Scientist: The site on this bacterial ABM domain-containing protein mixes charged helical side chains with exposed backbone and nonpolar patches along a loop and strands. How does an antibody Fv satisfy both kinds of surface?

The target sequence is MYAVFRETTYAPERPIQDAPEFVEFDRLHAGRPGYRGTVVTDVGDGRHLTMTLWATADDMHAAREALGPAIGKLLGPLMTAPSVLLGTGPVVVNDLLEAAAADGDIR

The starting Fv is VH: QVQLQESGPGLVAPSQSLSITCTVSGFSLTDYAVNWVRQPPGKGLEWLGMILFNDIKAYNSALKSRLSISKDNSKSQVFLKMNSLHTDDTARYYCARSLWEELNYWGQGTTLTVSS VL: DIVLTQSPASLSASVGETVTITCRASGNVDTALAWYQQKQGKSPQLLVYYASKLADGVPSRFSGSGSGTQYSLKINSLQPEDFGSYYCQHARNTPWTFGGGTKLEIK

In silico complex, binder last:
């Protein structure tokens, strides 16, 4: 499992979770092969810290290539600064799946 | 078939202004960023700045007061303007595409000579 | 601004040798580092991004490695077409910067 951490700054007037453009991007993102989840944290002043999990590094690289136009079209109008790569690497501990599996039997 | 092509005046006098055009094809300027990079004769590469798909701009800190980057999405053109030229601005000027952190497609470059 | 220091500034090597070029950053660039090759009279071409991912079409004799502030480009079994100049570039945040370059000459 492989993680990507980014900082993206969005216009603070409108929560991104309510923006149709972000909702559509999130859907396309989650549809990529090897996608394992995303956490987006609002840390103030429009700054958002994003962790995205992938099955493999190759899945992450393929998603970068495939989603490029969607980022410009959907996220671009919401952004107020260039996106910043904070880091990438193999996941060495992931307790999130353990918690999700305990709750995952919802009907 | 991603292509970038620079065009500029070639020769400019000191204290004048530079305007260079980058014409792109095979991609939309609403989807990708364009960067400007220069290379003085016999020297290394220097990043000048970029314009993102959403018109956000960033500039080289030392040159920021003299640089302006703009674009016309409908014409597939990106413009570099530099004021108050000095002979040290003599270089080959490139435009290059990025989406993320890397410059994956480059133009052929155009040479600017600043000479009195 | 983050300054990238490449070493050596120039080197001579024979076809078939293995060479390593280093890039040291004045601040942590967290794998947001790329390598470019520039042949005499040509535009730069992307070789490596995310410190270690080969760009499409780049021969496997090239490899990138490193983290934090220290990065390397290794070229195994040099070929005649590998001679030229090599530059590292960071994109941790703006402004982006290049290293001073390394000229690789045939011995």
């Amino acid at each position: 499992m492989y993680a990507v951490f980014r900082e993206t700054t969005y216009a603070p007037e409108r929560p991104i979770q309510d923006a149709p453009e972000f909702v559509e991007f999130d859907r396309l993102h989650a549809g990529r092969p090897g996608y394992r989840g995303t956490v987006v944290t609002d840390v103030g002043d429009g700054r958002h810290l994003t962790m995205t999990l992938w099955a493999t590094a190759d899945d992450m690289h393929a998603a970068r290539e495939a989603l490029g136009p969607a980022i410009g079209k959907l996220l671009g109008p919401l952004m107020t600064a260039p996106s910043v790569l904070l880091g990438t690497g193999p996941v060495v501990v992931n307790d999130l799946l353990e918690a999700a599996a305990a709750d995952g039997d919802i009907r | 078939q991603v292509q970038l092509q620079e065009s500029g005046p070639g020769l400019v006098a000191p204290s004048q202004s530079l305007s260079i055009t980058c014409t792109v094809s095979g991609f939309s300027l609403t989807d990708y960023a364009v960067n400007w990079v220069r290379q003085p004769p016999g020297k290394g590469l220097e990043w000048l700045g970029m314009i993102l798909f959403n018109d956000i701009k960033a500039y080289n800190s030392a040159l920021k007061s003299r640089l302006s980057i703009s674009k016309d999405n409908s014409k597939s053109q990106v413009f570099l303007k530099m004021n108050s030229l000095h002979t040290d601005d003599t270089a080959r000027y490139y435009c290059a595409r990025s989406l993320w952190e890397e410059l994956n497609y480059w133009g052929q470059g155009t040479t600017l000579t600043v000479s009195s | 601004d983050i300054v990238l220091t490449q070493s050596p500034a120039s080197l001579s090597a024979s076809v078939g040798e293995t060479v390593t070029i280093t890039c040291r950053a004045s601040g942590n660039v967290d794998t947001a580092l790329a390598w470019y090759q520039q042949k005499q009279g040509k535009s730069p071409q992307l070789l490596v991004y995310y410190a270690s991912k080969l760009a499409d079409g780049v021969p496997s004799r090239f490899s990138g490695s490193g983290s934090g502030t220290q990065y390397s480009l290794k070229i195994n079994s040099l070929q005649p077409e590998d001679f030229g100049s090599y530059y590292c570039q960071h994109a941790r945040n703006t402004p982006w910067t290049f290293g001073g370059g390394t000229k690789l000459e045939i011995k």

Colleague: Structures and binding changes here are all computed, with no measurement to confirm them. Numbering runs sequentially along each chain, heavy (HC) and light (LC). Initially, HC CDR-H2 covers the target from G72 to P82, HC E101 and E102 pair with target R6 and R64, and LC Y50 spans helix and strand.

Scientist: Which direction does affinity move with LC A32→M + LC Y50→Q?

Colleague: Sharply downward, in the prediction, with no reliable pose. In the parent sequence, LC Y50 in CDR-L2 lies against target M60, H61, R64, L85 and T88 and hydrogen-bonds to R64. Glutamine probably cannot replace that broad ring, and methionine may crowd the spot where LC A32 grazes target L85.

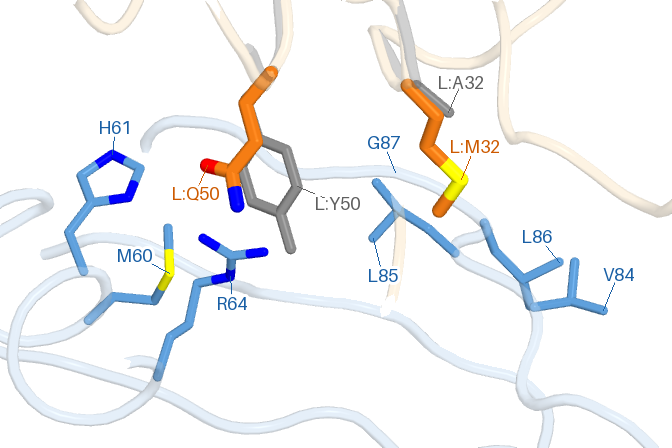
LC A32→M + LC Y50→Q overlaid on the earlier pose near target H61, R64 and L85, with old side chains gray, new ones orange and target residues blue. Dashes in these pictures mark polar contacts in a single prediction; the text goes by what most predictions agree on, which may be fewer bonds.

Scientist: What does LC A32→Q + LC D56→S do to the strength of the complex?

Colleague: It is predicted to weaken it. The CDR-L1 glutamine hydrogen-bonds to the target L85 backbone, while LC 56 makes no lasting contact either way. However, HC N54 and LC Y50 each lose a hydrogen bond, and HC E101 leaves target L85. The new bond may come at the cost of the wider fit.

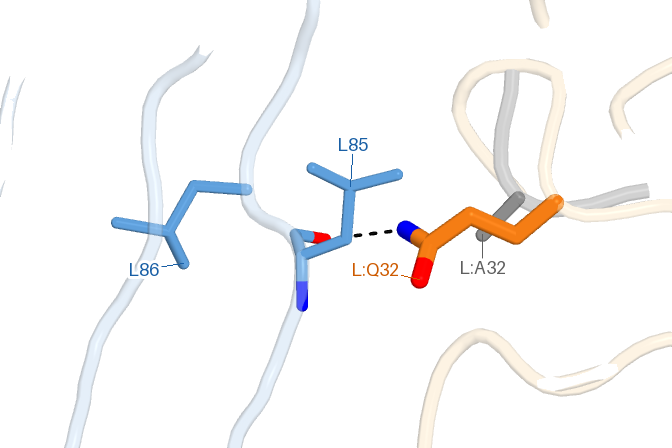
LC A32→Q beside target L85 and L86.

Scientist: True or false: compared with the parent sequence, HC Y32→K + HC F53→R changes binding very little.

Colleague: False; predicted binding deteriorates badly, and the pose becomes uncertain. HC F53 rests on target G72, G76 and M79, and HC Y32 brushes P69. Glycines leave a flat surface that suits a ring, so flexible cations plausibly fit poorly here.

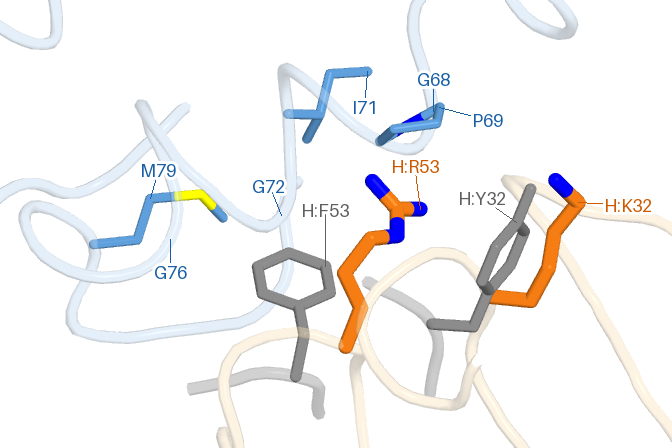
HC Y32→K + HC F53→R near target P69, G72, G76 and M79.

Scientist: Does HC A58→L + HC L99→N make this a better binder?

Colleague: Yes, the model says so, and this mutant becomes the parent sequence. Leucine in CDR-H2 reaches target P82, which alanine did not, although HC I56 lets go of A81 and P82. In CDR-H3, asparagine trades leucine's contact with target G68 for a light approach to R64 and E65, and HC Y32 settles onto P69. Both covering proline and placing an amide near charges make sense, but their contributions cannot be separated.

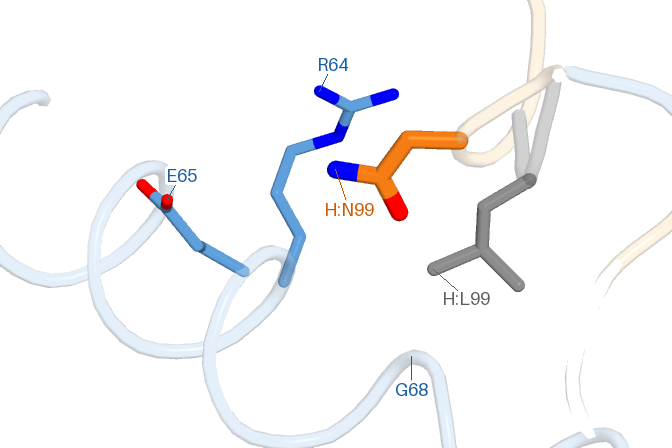
HC L99→N near target R64, E65 and G68.

Scientist: Which way does affinity go with HC T30→D + LC D30→G?

Colleague: Nowhere; it is expected to stay about level, so the parent sequence stands. Either residue at HC 30 only skims target G72 and K73, and the aspartate forms no salt bridge. Glycine at LC 30 gives up most of the contact with target L86. Both positions look peripheral.

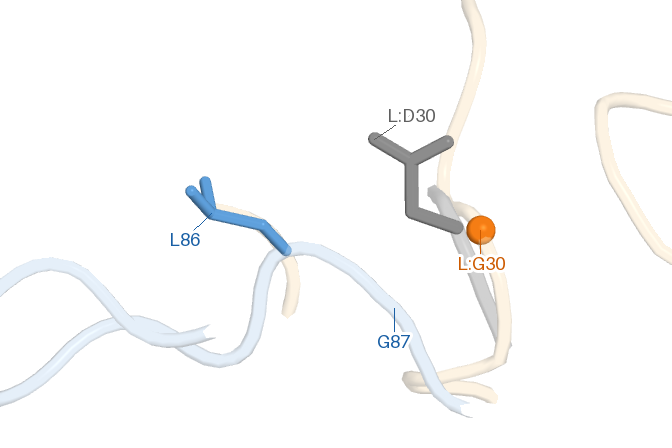
LC D30→G beside target L86 and G87.

Scientist: What does HC I56→Q do to the complex?

Colleague: The calculation says it weakens it. Isoleucine packs against target T80, whereas glutamine hydrogen-bonds to its backbone. An amide must shed water to make that bond, which may not repay the lost nonpolar contact.

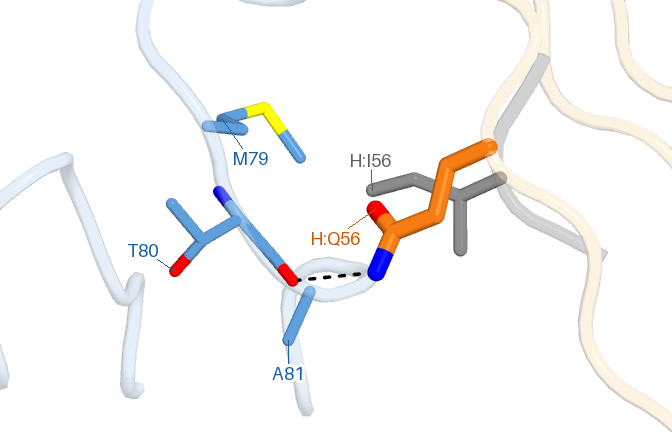
HC I56→Q by target M79, T80 and A81.

Scientist: True or false: HC Y32→R + HC N99→K leaves binding much the same.

Colleague: False; modelled binding falls steeply, without a dependable pose. The ring on target P69 is gone, and lysine replaces an asparagine near target R64 as well as E65. Lost packing or charge repulsion could be responsible.

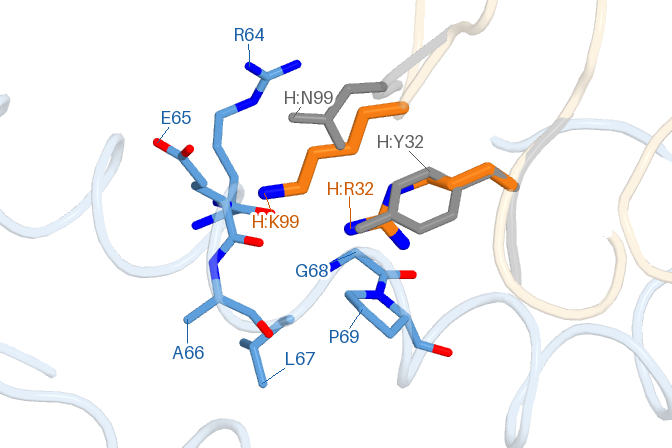
HC Y32→R + HC N99→K overlaid on the earlier pose near target R64, E65 and P69.

Scientist: Is the binder better with HC E102→S + LC Y49→W?

Colleague: No, it is predicted to be far worse, with no convincing placement. Both original residues meet target R64, the glutamate through a salt bridge and the framework tyrosine through packing. Serine removes the charge, and tryptophan may be too bulky.

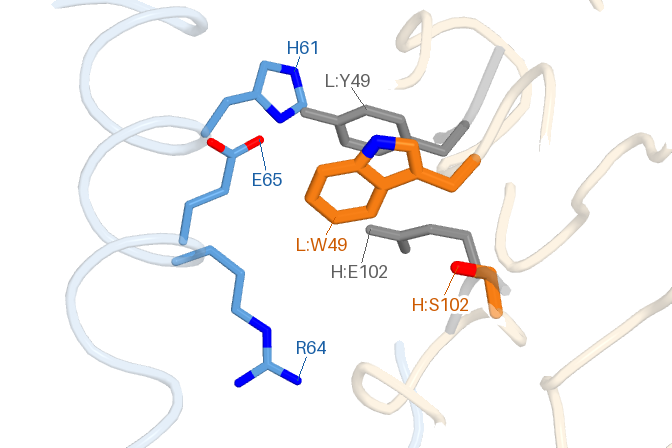
HC E102→S + LC Y49→W around target H61, R64 and E65.

Scientist: Where does affinity move with HC L58→K + LC A32→S?

Colleague: Downward, by prediction. Lysine still lies against target P82, serine sits closer against L85 than alanine did, and LC R92 gains target V84. These contacts don't explain the decline, though a charged side chain may be a poorer cover for proline.

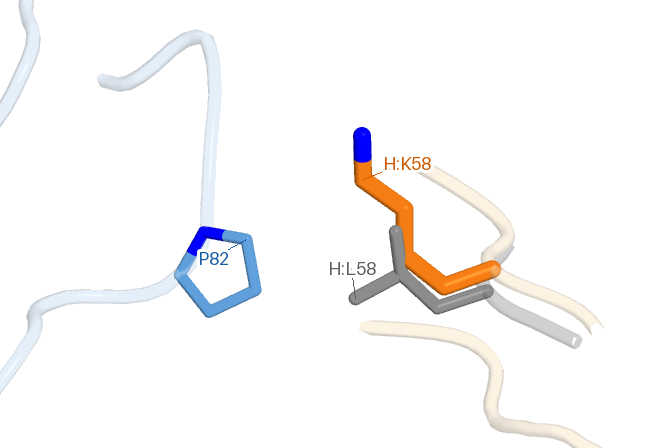
HC L58→K against target P82.

Scientist: How does HC N99→F + HC W100→E affect the strength of the complex?

Colleague: It weakens it in the model. Phenylalanine packs on target R64, G68 and I71. Glutamate forms salt bridges with R6 and R64, but lacks tryptophan's I71 contact and its hydrogen bond to the R64 backbone. Meanwhile HC Y32, HC F53 and LC Y49 each lose a contact, suggesting that local gains unsettle the neighbours.

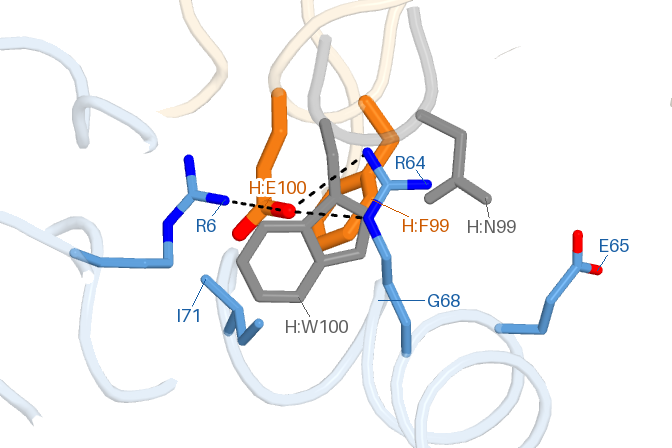
HC N99→F + HC W100→E among target R6, R64, G68 and I71.

Scientist: True or false: LC T31→R + LC Y49→G makes little difference.

Colleague: False; computed binding deteriorates. Arginine hydrogen-bonds to the backbone of target T88, which threonine only grazed. But glycine abandons target R64, and LC Y50 loses M60 and T88. Perhaps LC Y49 also helps position the ring next door.

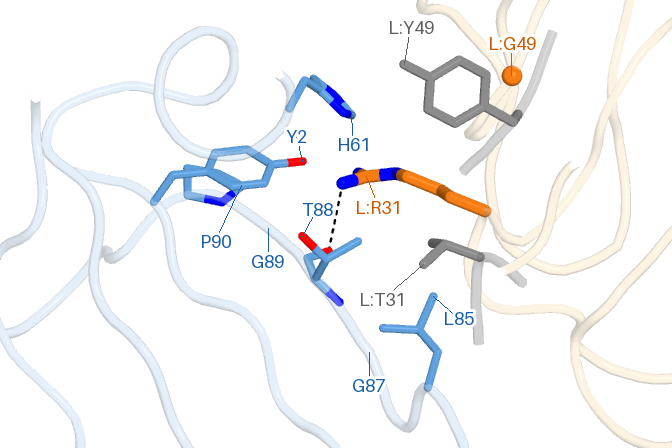
LC T31→R + LC Y49→G near target H61, L85 and T88.

Scientist: Does LC T94→F make a better binder?

Colleague: Yes, as predicted, and it is carried into the parent sequence. The CDR-L3 threonine had no stable contact, while phenylalanine reaches target P82, and HC I56 regains A81. This mutation stands alone, so it earns the credit. Aromatic faces pack well against proline rings, which is the likely reason.

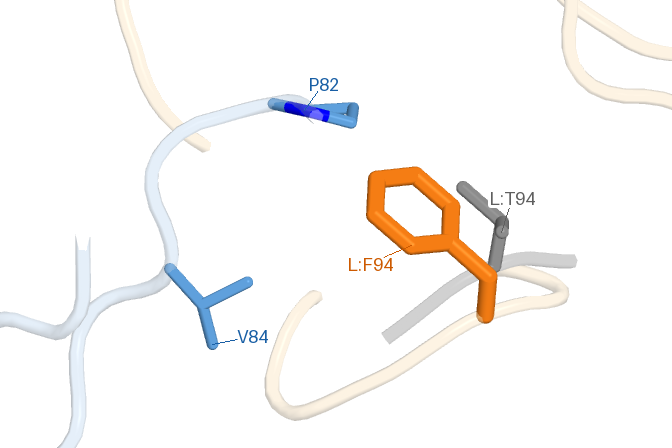
LC T94→F near target P82 and V84.

Scientist: Which direction does affinity take with HC Y32→N + HC L58→K?

Colleague: Steeply downward in the model, which finds no trustworthy pose. The tyrosine covered target P69 and the leucine P82, so polar replacements probably undermine both proline contacts at once.

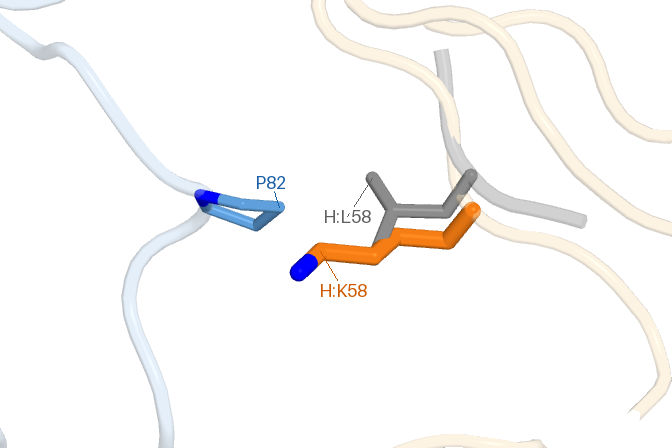
HC L58→K beside target P82.

Scientist: What does HC W100→Q + LC D30→G do to the complex?

Colleague: It is predicted to strengthen it, and both mutations join the parent sequence. Tryptophan packed on target R6, R64 and I71 and bonded to the R64 backbone; glutamine only brushes them. Glycine drops a faint contact with target L86 and G87. HC Y32 gains target G68 and LC T31 hydrogen-bonds to T88, while LC Y50 loses a bond to R6. The contacts don't clearly explain the gain. LC D30→G was in a neutral pair earlier, which hints at the glutamine without isolating it.

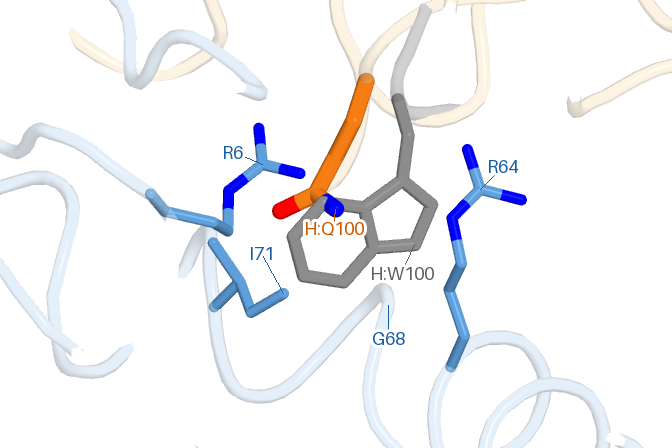
HC W100→Q near target R6, R64, G68 and I71.

Scientist: True or false: HC Q100→S + HC E102→Y changes binding very little.

Colleague: False; expected binding deteriorates greatly, and no pose is secure. Serine shortens a side chain that made only light contact. Tyrosine removes a negative charge near target E65, but also the salt bridge to R64, which is plausibly the greater loss.

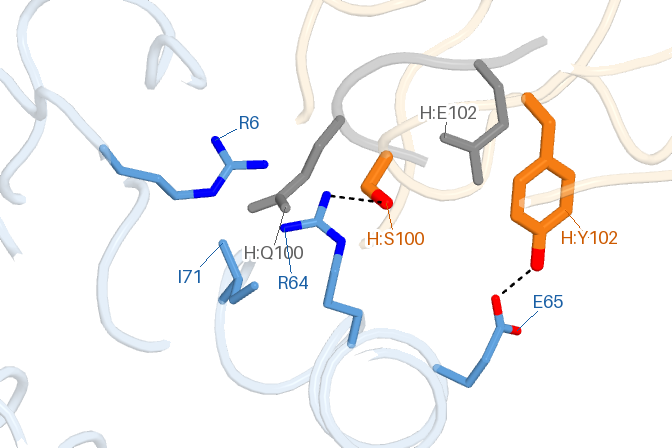
HC Q100→S + HC E102→Y near target R6, R64, E65 and I71.

Scientist: Which design comes out best overall?

Colleague: The one carrying HC A58→L + HC L99→N + HC W100→Q + LC D30→G + LC T94→F. Its predicted binding is far better than at the start, with a confidently modelled interface.

Its sequence is VH: QVQLQESGPGLVAPSQSLSITCTVSGFSLTDYAVNWVRQPPGKGLEWLGMILFNDIKLYNSALKSRLSISKDNSKSQVFLKMNSLHTDDTARYYCARSNQEELNYWGQGTTLTVSS VL: DIVLTQSPASLSASVGETVTITCRASGNVGTALAWYQQKQGKSPQLLVYYASKLADGVPSRFSGSGSGTQYSLKINSLQPEDFGSYYCQHARNFPWTFGGGTKLEIK

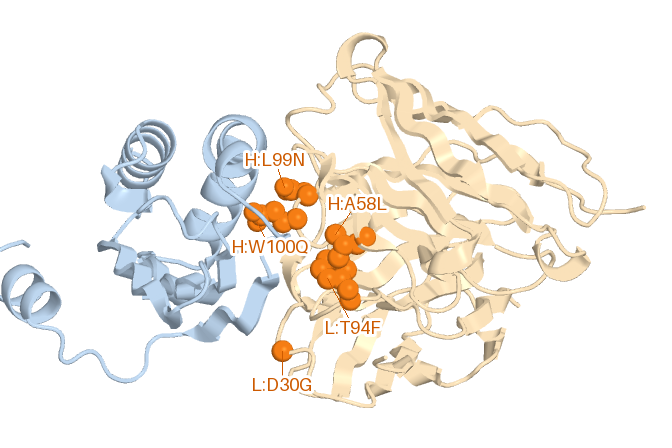
The final complex, with the target pale blue, the binder pale orange and side chains that differ from the start as orange spheres.

Scientist: So what does this target want from a binder?

Colleague: The predictions favor nonpolar cover around target P82, from HC L52, HC L58 and LC F94, with HC I56 alongside. They favor rings at HC 32 over target P69, HC 53 over the glycine-rich helix, and LC 49 and 50 near R64. Acids at HC 101 and 102 answer the target arginines, with neutral amides at HC 99 and 100 beside them. HC N54 bonds to exposed target backbone, and LC K53 pairs with target D58.

They disfavor trading packing for a lone hydrogen bond, as at HC 56. Mutants that enlarge LC A32, replace HC Y32 or E102, or put lysine at HC 58 also fare worse, though each of those mutations comes paired with another, so the blame is less certain.